# Nanobody designs against a Thalassolituus YchJ family protein

The starting design was a 121-residue nanobody directed at a YchJ family protein from Thalassolituus, or possibly one domain of it. All structures and binding outcomes here came from computation, and none was measured.

Target sequence: MARLESSCDSGPCLCPCDSGVAYSECCERYHSGTPAPTPEALMRSRYSAFAMEKSDYLLATWHRDYRPQSLELAADTRWTALSILSTEQGDAVGRVHFVATFCEAGEWLQLEEKSRFEKDGQRWYYLAGEADFRPFSPGRNDPCPCGSDKKWKKCCGR

Starting nanobody: QVQLVESGGGLVQAGGSLRLSCAASGFPFRLYDHHWYRQAPGKEREWVAAIISIAREIHYADSVKGRFTISRDNAKNTVYLQMNSLKPEDTAVYYCNVYRKSLRDEPEDYWGQGTQVTVSA

Predicted complex (target, then binder):
């Protein structure tokens, strides 16, 4: 019980995937074994898994022909926002275009990726993505990318 | 002014080990894909191992799986290749490479000068 305040301060424990819904009502079911029903749902569940360092889930949802031998997840990476720009879904193939915001080693960055997915049986799998990363510099009066509801200049940009 | 400097090559007997290093500067180190390639005399350059950027995916060519380990130290901007159980077939010039495919721009692709690895029977 020592971490009640750190996990769920005064509100629901929101899903890391930035859906606005509690984790228990969002990505938890997929992390627990339920197949993600769409490429977007899978992508969101994998984003949550990156944020929660669930390496086994990430490897298990990777298409076997593209799956790496291992992952080196950094504990000091903070993923704070996810924007889905577009999705495309056919019967057995899918694509998701997204922008994710994170902080690592004191630098704020955005990852933009066009990800490809395939359905095999009842399950969608991640294949690969075309991606780049760019430094992210909010304006002084923009919302802080950490999710605090404060302006940048009064939060992480001090 | 991207710079990639390999070191750690040399002569070693079969069954031995070497650790290659690639010291990097002039780019945002942990945002790029990091590769090792090698080229034996008279052969085409072949891919050996990679750390793919943010997902930190680690991949190996079949010929080196279980024997080679790629790693990196973000604080020192250095990529390593630990090579164990070396065979004469591993004799080559080893190159470090950094790669970034942009969604909008031409790919960025930078190479070091290479370091010789020679494995004697």
């Amino acid at each position: 019980m020592a971490r009640l305040e750190s996990s769920c301060d005064s509100g629901p424990c929101l899903c890391p995937c930035d859906s606005g819904v509690a984790y228990s009502e969002c990505c938890e079911r997929y992390h627990s074994g339920t197949p993600a029903p769409t490429p977007e749902a899978l992508m969101r569940s994998r984003y949550s898994a990156f944020a929660m360092e669930k390496s086994d889930y990430l490897l298990a949802t990777w298409h076997r022909d593209y799956r790496p031998q291992s992952l080196e997840l950094a504990a000091d990476t903070r993923w704070t926002a996810l924007s889905i720009l577009s999705t495309e879904q056919g019967d057995a193939v899918g694509r998701v275009h997204f922008v994710a915001t994170f902080c690592e080693a004191g630098e704020w960055l955005q990852l933009e990726e066009k990800s490809r997915f395939e359905k095999d049986g009842q399950r969608w799998y991640y294949l690969a993505g075309e991606a780049d990363f760019r430094p992210f510099s909010p304006g002084r009066n923009d919302p802080c990318p950490c999710g605090s509801d404060k302006k940048w200049k009064k939060c992480c940009g001090r | 002014q991207v710079q990639l400097v390999e070191s750690g090559g040399g002569l070693v007997q079969a069954g031995g080990s070497l650790r290659l290093s690639c010291a990097a500067s002039g780019f945002p180190f942990r945002l790029y894909d990091h590769h090792w390639y090698r080229q034996a005399p008279g052969k085409e350059r072949e891919w050996v191992a990679a750390i793919i950027s943010i997902a930190r995916e680690i991949h190996y060519a079949d010929s080196v799986k279980g024997r080679f380990t790629i790693s990196r130290d973000n604080a020192k901007n250095t990529v390593y290749l630990q090579m164990n159980s070396l065979k004469p077939e591993d004799t080559a010039v080893y190159y470090c490479n950094v790669y970034r495919k942009s969604l909008r721009d031409e790919p960025e692709d930078y190479w070091g000068q290479g370091t010789q690895v020679t494995v004697s029977a």

Numbering runs sequentially along each chain, without an antibody scheme. In the starting pose, CDR2 lay along the target's Q69–E72 stretch, joined to it by backbone hydrogen bonds, and reached a hydrophobic patch around target F50, W79 and F133. CDR3 rested on the strands bearing target E112, K114, E130 and D132, while CDR1 formed a salt bridge to target E104. Each design was made from the current lead, initially this nanobody, and compared with it.

## The aromatic patch and neighbouring strands

A55L/R104Y changed CDR2's A55, which touched target F50, and CDR3's R104, which had no stable contact. Predicted binding was stronger, and this design became the lead. L55 reached target F50, W79 and F133, while binder Y104 hydrogen-bonded to target E112. Fuller coverage of the aromatic patch and the new polar contact could both have contributed.

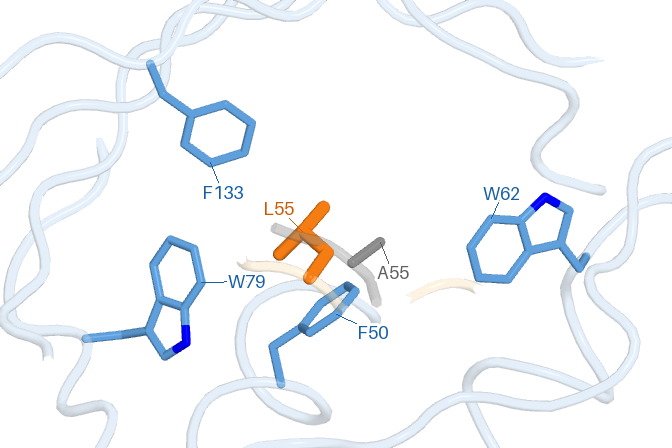
A55L beside target F50, W62, W79 and F133, with the old side chain gray, the new one orange and target residues blue. In every panel, a dashed line is a polar contact in that particular model; the text counts only contacts that most of the models share.

L55E/I58L/L103I altered L55 on that patch, I58 along target Q69, S70 and E72, and CDR3's L103, which lay against target E112, K114, E130 and D132. The design ranked lower. L58 and I103 kept their predecessors' contacts, but E55 lost target W79 and F133 and sat near E113. A carboxylate among aromatic rings, close to a like charge, was the likeliest cost.

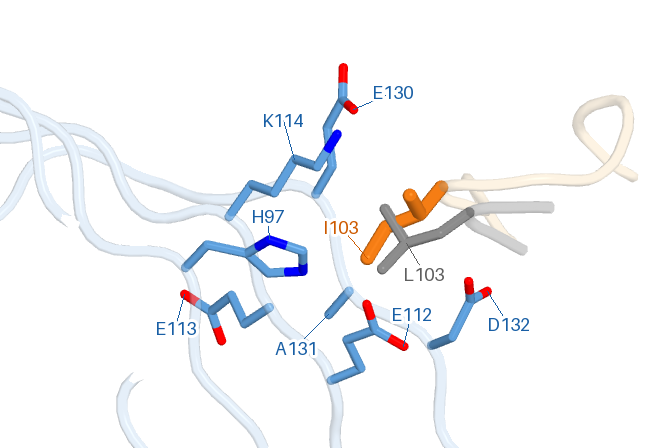
L103I near target E112, K114, E130 and D132.

## CDR2 along the target's strand edge

R56G removed a side chain that leaned on target E72, at a position whose backbone also hydrogen-bonded to that residue. The mutation was predicted to be advantageous and was carried forward. G56 kept the backbone bond and added nothing new, so shedding a long, flexible side chain may simply have let the loop settle more easily.

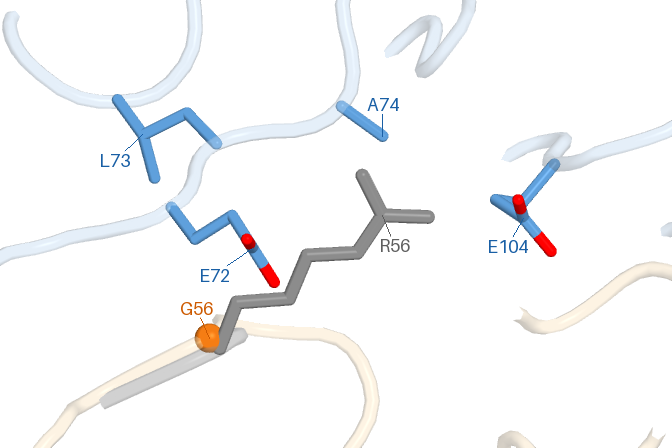
R56G beside target E72, L73, A74 and E104.

E57G/K101E replaced E57, which rested against target W62, P68 and L71, and CDR3's K101, which grazed target G129, A131 and D132. The pair was predicted to be neutral and was not kept. G57 made only faint contact and binder G56 lost its backbone bond, while E101 met target A131 and the like-charged E130. A loss in one loop may have masked a gain in the other.

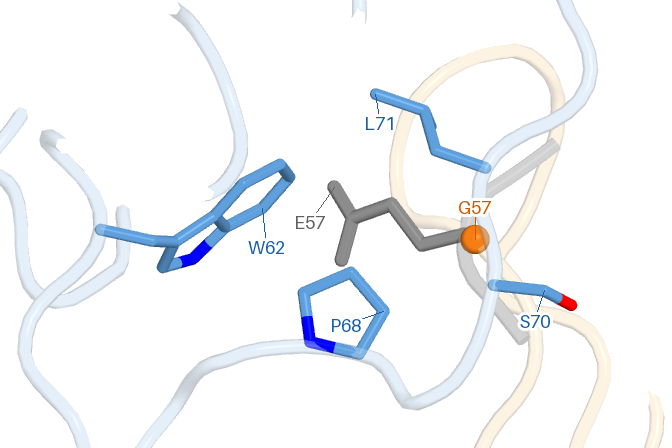
E57G near target W62, P68, S70 and L71.

In S53A/Y99L, the serine had touched target F133 and the CDR3 tyrosine had no lasting contact. Predicted binding was essentially unchanged, and the lead stood. A53 still met F133 and L99 stayed out of contact, suggesting that the serine hydroxyl was dispensable.

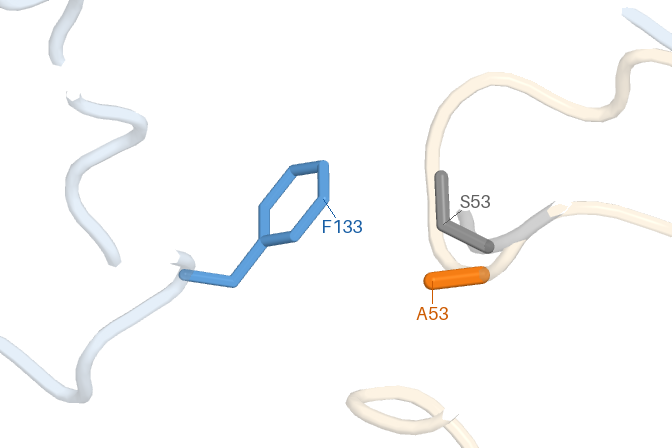
S53A next to target F133.

L55S/E57W changed the residues facing target F50, W79 and F133 and target W62, P68 and L71, respectively. This design ranked far lower. It had no reliable pose from which to read contacts. Serine may have left the aromatic patch uncovered, or tryptophan may have been too bulky for its site.

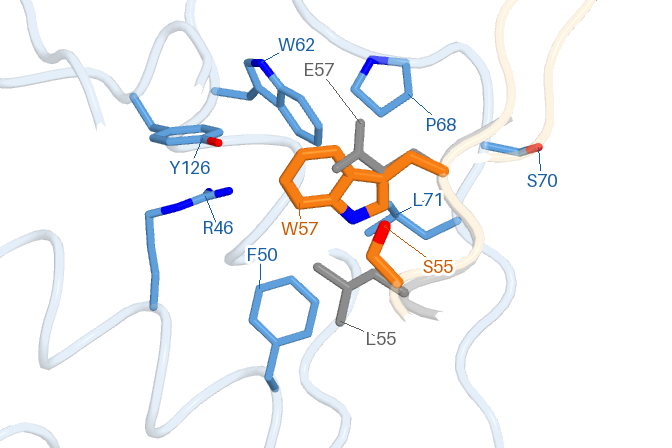
L55S/E57W with target F50, W62, P68, S70 and L71.

I58T acted on the residue that paired its backbone with target Q69 and S70 and brushed E72. It was predicted to be harmful. T58 preserved the pairing and added hydrogen bonding to S70, but lost the E72 contact. The added bonding perhaps failed to repay the loss of nonpolar surface and the cost of taking a hydroxyl out of water.

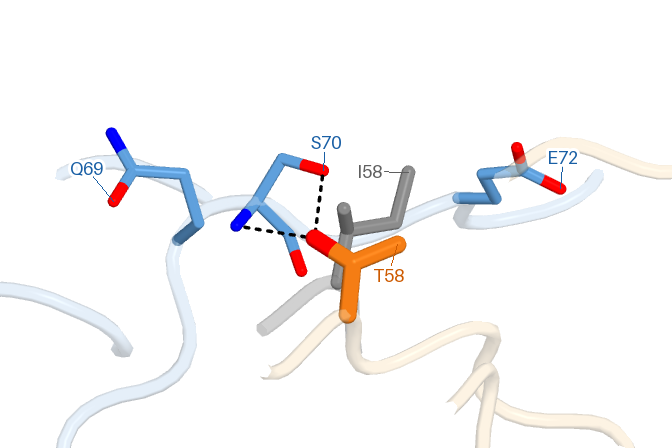
I58T beside target Q69, S70 and E72.

## CDR3 and the strand edge

R100K/K101E/S102N changed consecutive CDR3 residues: R100 hydrogen-bonded to the backbone of target F133, while K101 and S102 only skimmed the area around target D132. The combination was predicted to be beneficial and became the current lead. K100 kept the backbone bond, lay against F133 and gained a salt bridge to D132. E101 touched target A131 and the like-charged E130, and N102 remained marginal. The salt bridge was a plausible source of the gain, although no design isolated it.

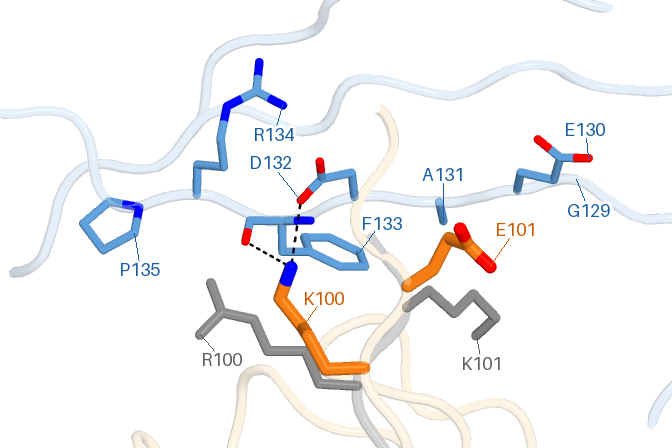
R100K/K101E along target G129 to P135.

G56N restored a side chain where glycine had only a backbone bond to target E72. It was predicted to be tolerated, without displacing the lead. N56 added hydrogen bonding and side-chain contact to E72 for no net benefit, suggesting that this position served mainly through its backbone.

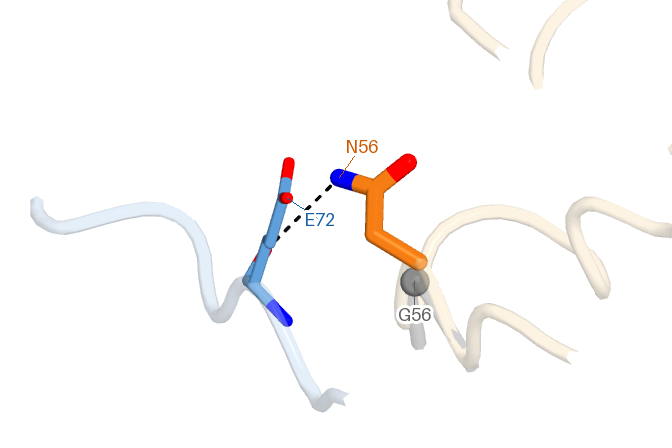
G56N beside target E72.

S53D/I58L/K100V replaced S53 beside target F133, I58 on the strand edge, and K100 with its links to target D132 and F133. Predicted binding was much weaker. D53 still touched F133 and L58 kept the backbone pairing, but V100 had no stable contact. Losing the lysine's interactions and placing a charge against an aromatic ring were both plausible penalties.

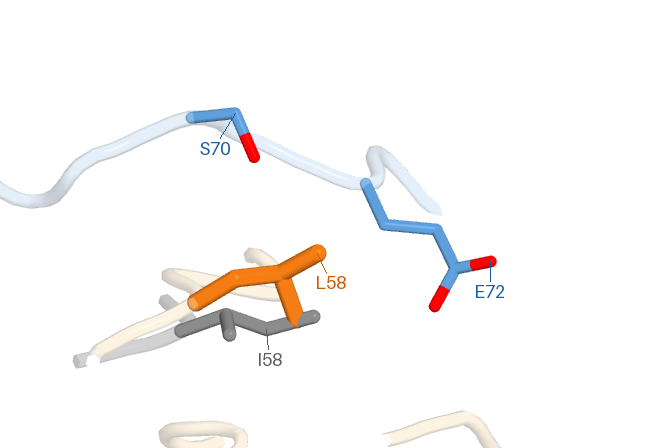
I58L near target S70 and E72.

## CDR1 and the surroundings of target F133

R30V removed the CDR1 arginine that formed salt bridges with target E104 and E107. The change was predicted to be harmless, and the lead was retained. V30 scarcely reached E104, so those salt bridges apparently contributed little, as is common for charge pairs exposed to water.

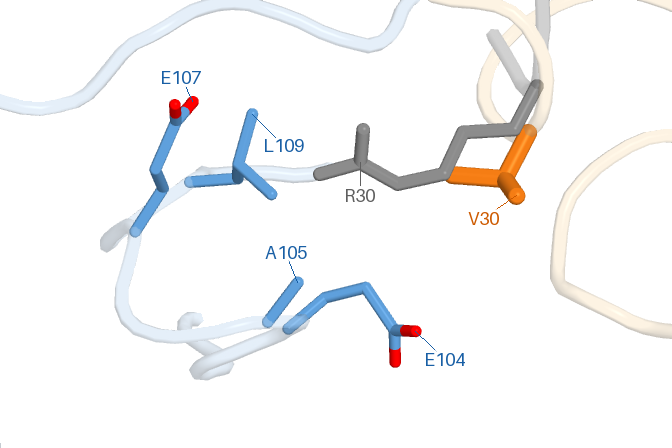
R30V near target E104, A105, E107 and L109.

S53R/I58L/L103F changed S53 at target F133, I58 at the strand edge, and L103 on target E112, K114 and D132. The result ranked far below the lead. R53 extended to target A131, F103 added E130 and A131, and L58 kept the old contacts. These contacts did not explain the drop, though the larger side chains may have crowded the interface.

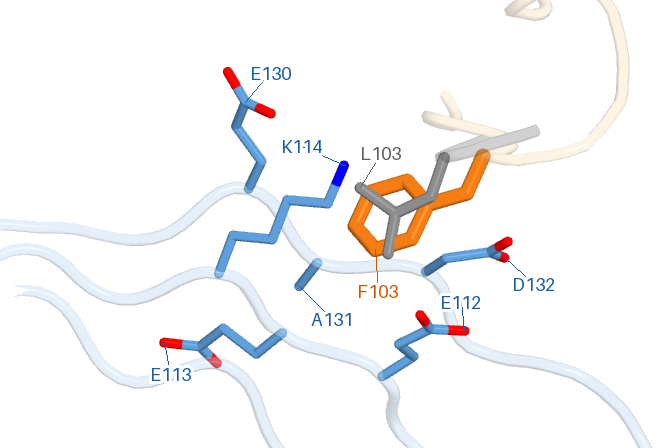
L103F among target E112, K114, E130, A131 and D132.

L55F enlarged the leucine that, in the current lead, touched target W79 and F133. The design ranked level with the lead and was not adopted. F55 also reached target F50 and L111, while some contacts elsewhere were lost. The patch seemed to accept either large hydrophobic residue.

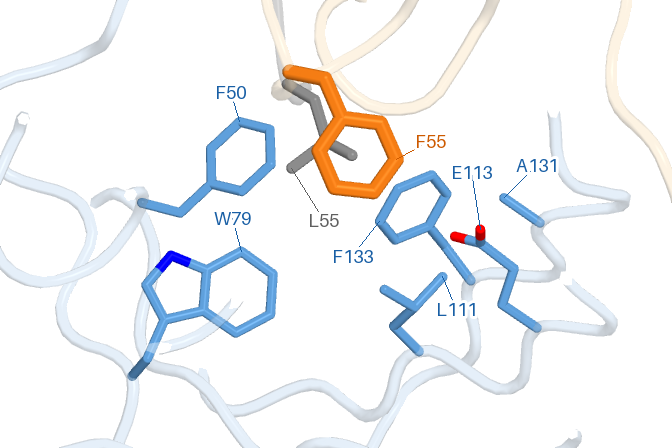
L55F among target F50, W79, L111 and F133.

R30Y/L55Q/L103I exchanged R30 at target E104 and E107, L55 at W79 and F133, and L103 at E112, K114 and D132. Together they were predicted to be deleterious. Y30 hydrogen-bonded to E107, I103 kept the leucine's contacts, and Q55 lost W79. A polar amide on the aromatic patch was the likeliest cause, though I103 could not be cleared, having appeared only in lower-ranked designs.

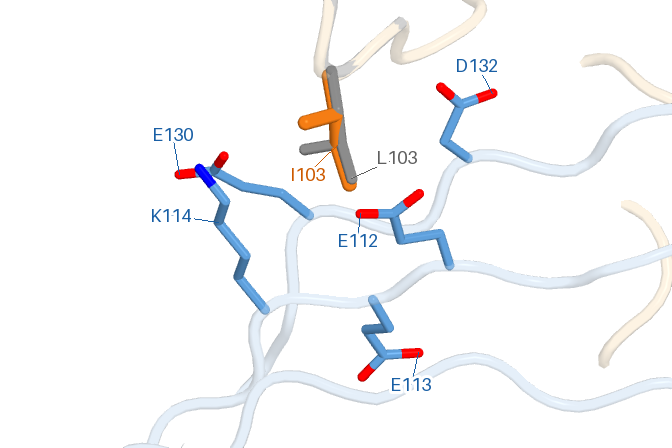
L103I beside target E112, E113, K114, E130 and D132.

I58V shortened the isoleucine lying along target Q69, S70 and E72. Predicted binding held steady, and the lead stayed. V58 retained both the backbone pairing and the E72 contact. Since similarly shaped threonine had ranked lower, nonpolar character probably mattered here.

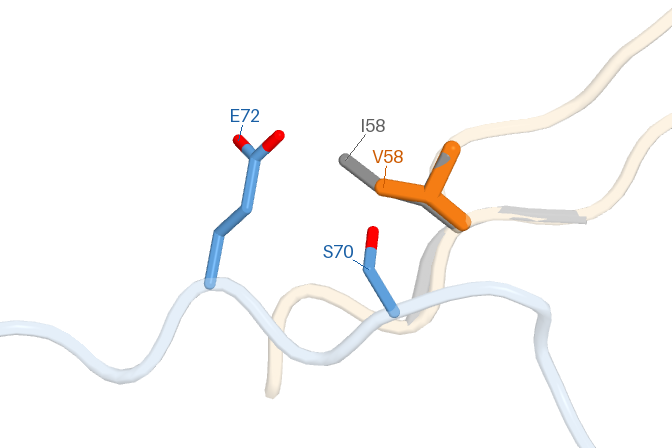
I58V near target S70 and E72.

S53E/I54R put charges in place of S53, beside target F133, and I54, which nestled against target F102, E104 and F133. The pair was predicted to be damaging. E53 made no lasting contact. R54 touched target L109 and F133 and formed a salt bridge with E104, but lost F102, while binder R30 lost its own bridge to E104. The design may have given up hydrophobic contact merely to swap one charge pair for another.

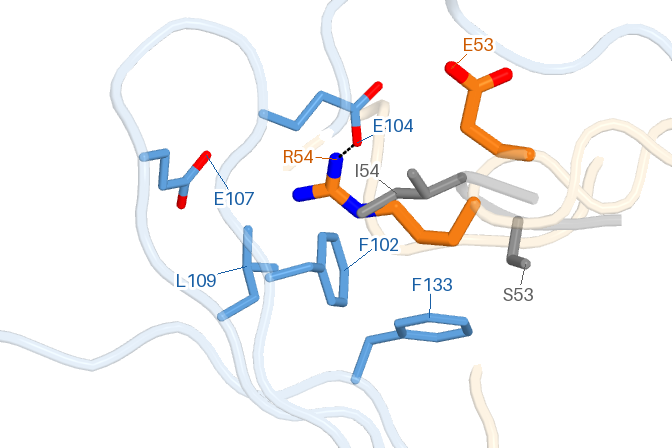
S53E/I54R near target F102, E104, E107, L109 and F133.

L55A/E101K restored the starting residues in place of L55, on target W79 and F133, and E101, on target E130 and A131. Predicted binding was weaker. A55 touched only target F50, and K101 met E130 without a salt bridge. The result fitted a need for hydrophobic bulk at 55, though the reversal at 101 may have shared the cost.

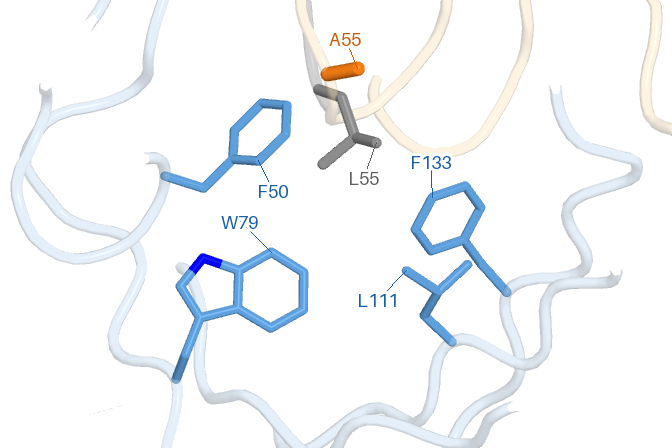
L55A with target F50, W79, L111 and F133.

## What this target wants from a binder

The best design carried A55L/R56G/R100K/K101E/S102N/R104Y. It ranked far above the starting nanobody in predicted binding, and its interface was modelled with confidence.

Final nanobody: QVQLVESGGGLVQAGGSLRLSCAASGFPFRLYDHHWYRQAPGKEREWVAAIISILGEIHYADSVKGRFTISRDNAKNTVYLQMNSLKPEDTAVYYCNVYKENLYDEPEDYWGQGTQVTVSA

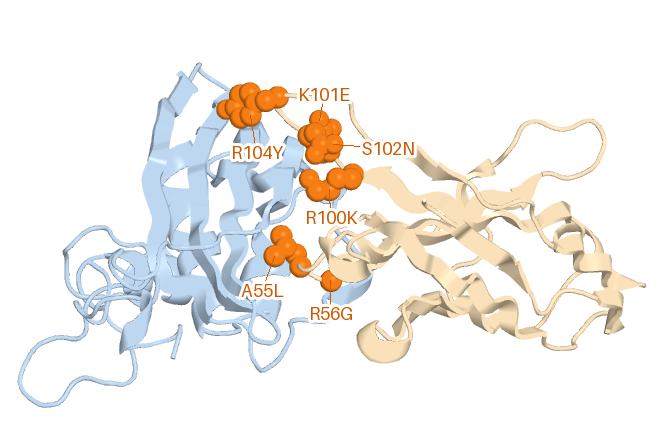
The final complex, with the target pale blue, the binder pale orange and side chains that differ from the start as orange spheres.

In CDR2, the predictions favored leucine or phenylalanine at binder position 55, covering target W79 and F133, with isoleucine at 54 and a small, uncharged residue at 53. Positions 56 and 58 held the target's Q69–E72 edge through their backbones, with glycine or asparagine suiting 56 and isoleucine or valine suiting 58. In CDR3, the favored set was K100 at target D132 and F133, E101 beside it, L103 across target E112, K114 and D132, and Y104 at target E112, although these were never tested singly. The salt bridges of binder R30 appeared dispensable.

The predictions disfavored threonine at 58 and, in combinations, small or polar replacements for L55, charges at 53 or 54, tryptophan at 57, leucine at 58, valine at 100 and substitutes for L103. Overall, they favored covering the aromatic patch and preserving backbone pairing, while extra hydrogen bonds or contacts were no guarantee of stronger predicted binding.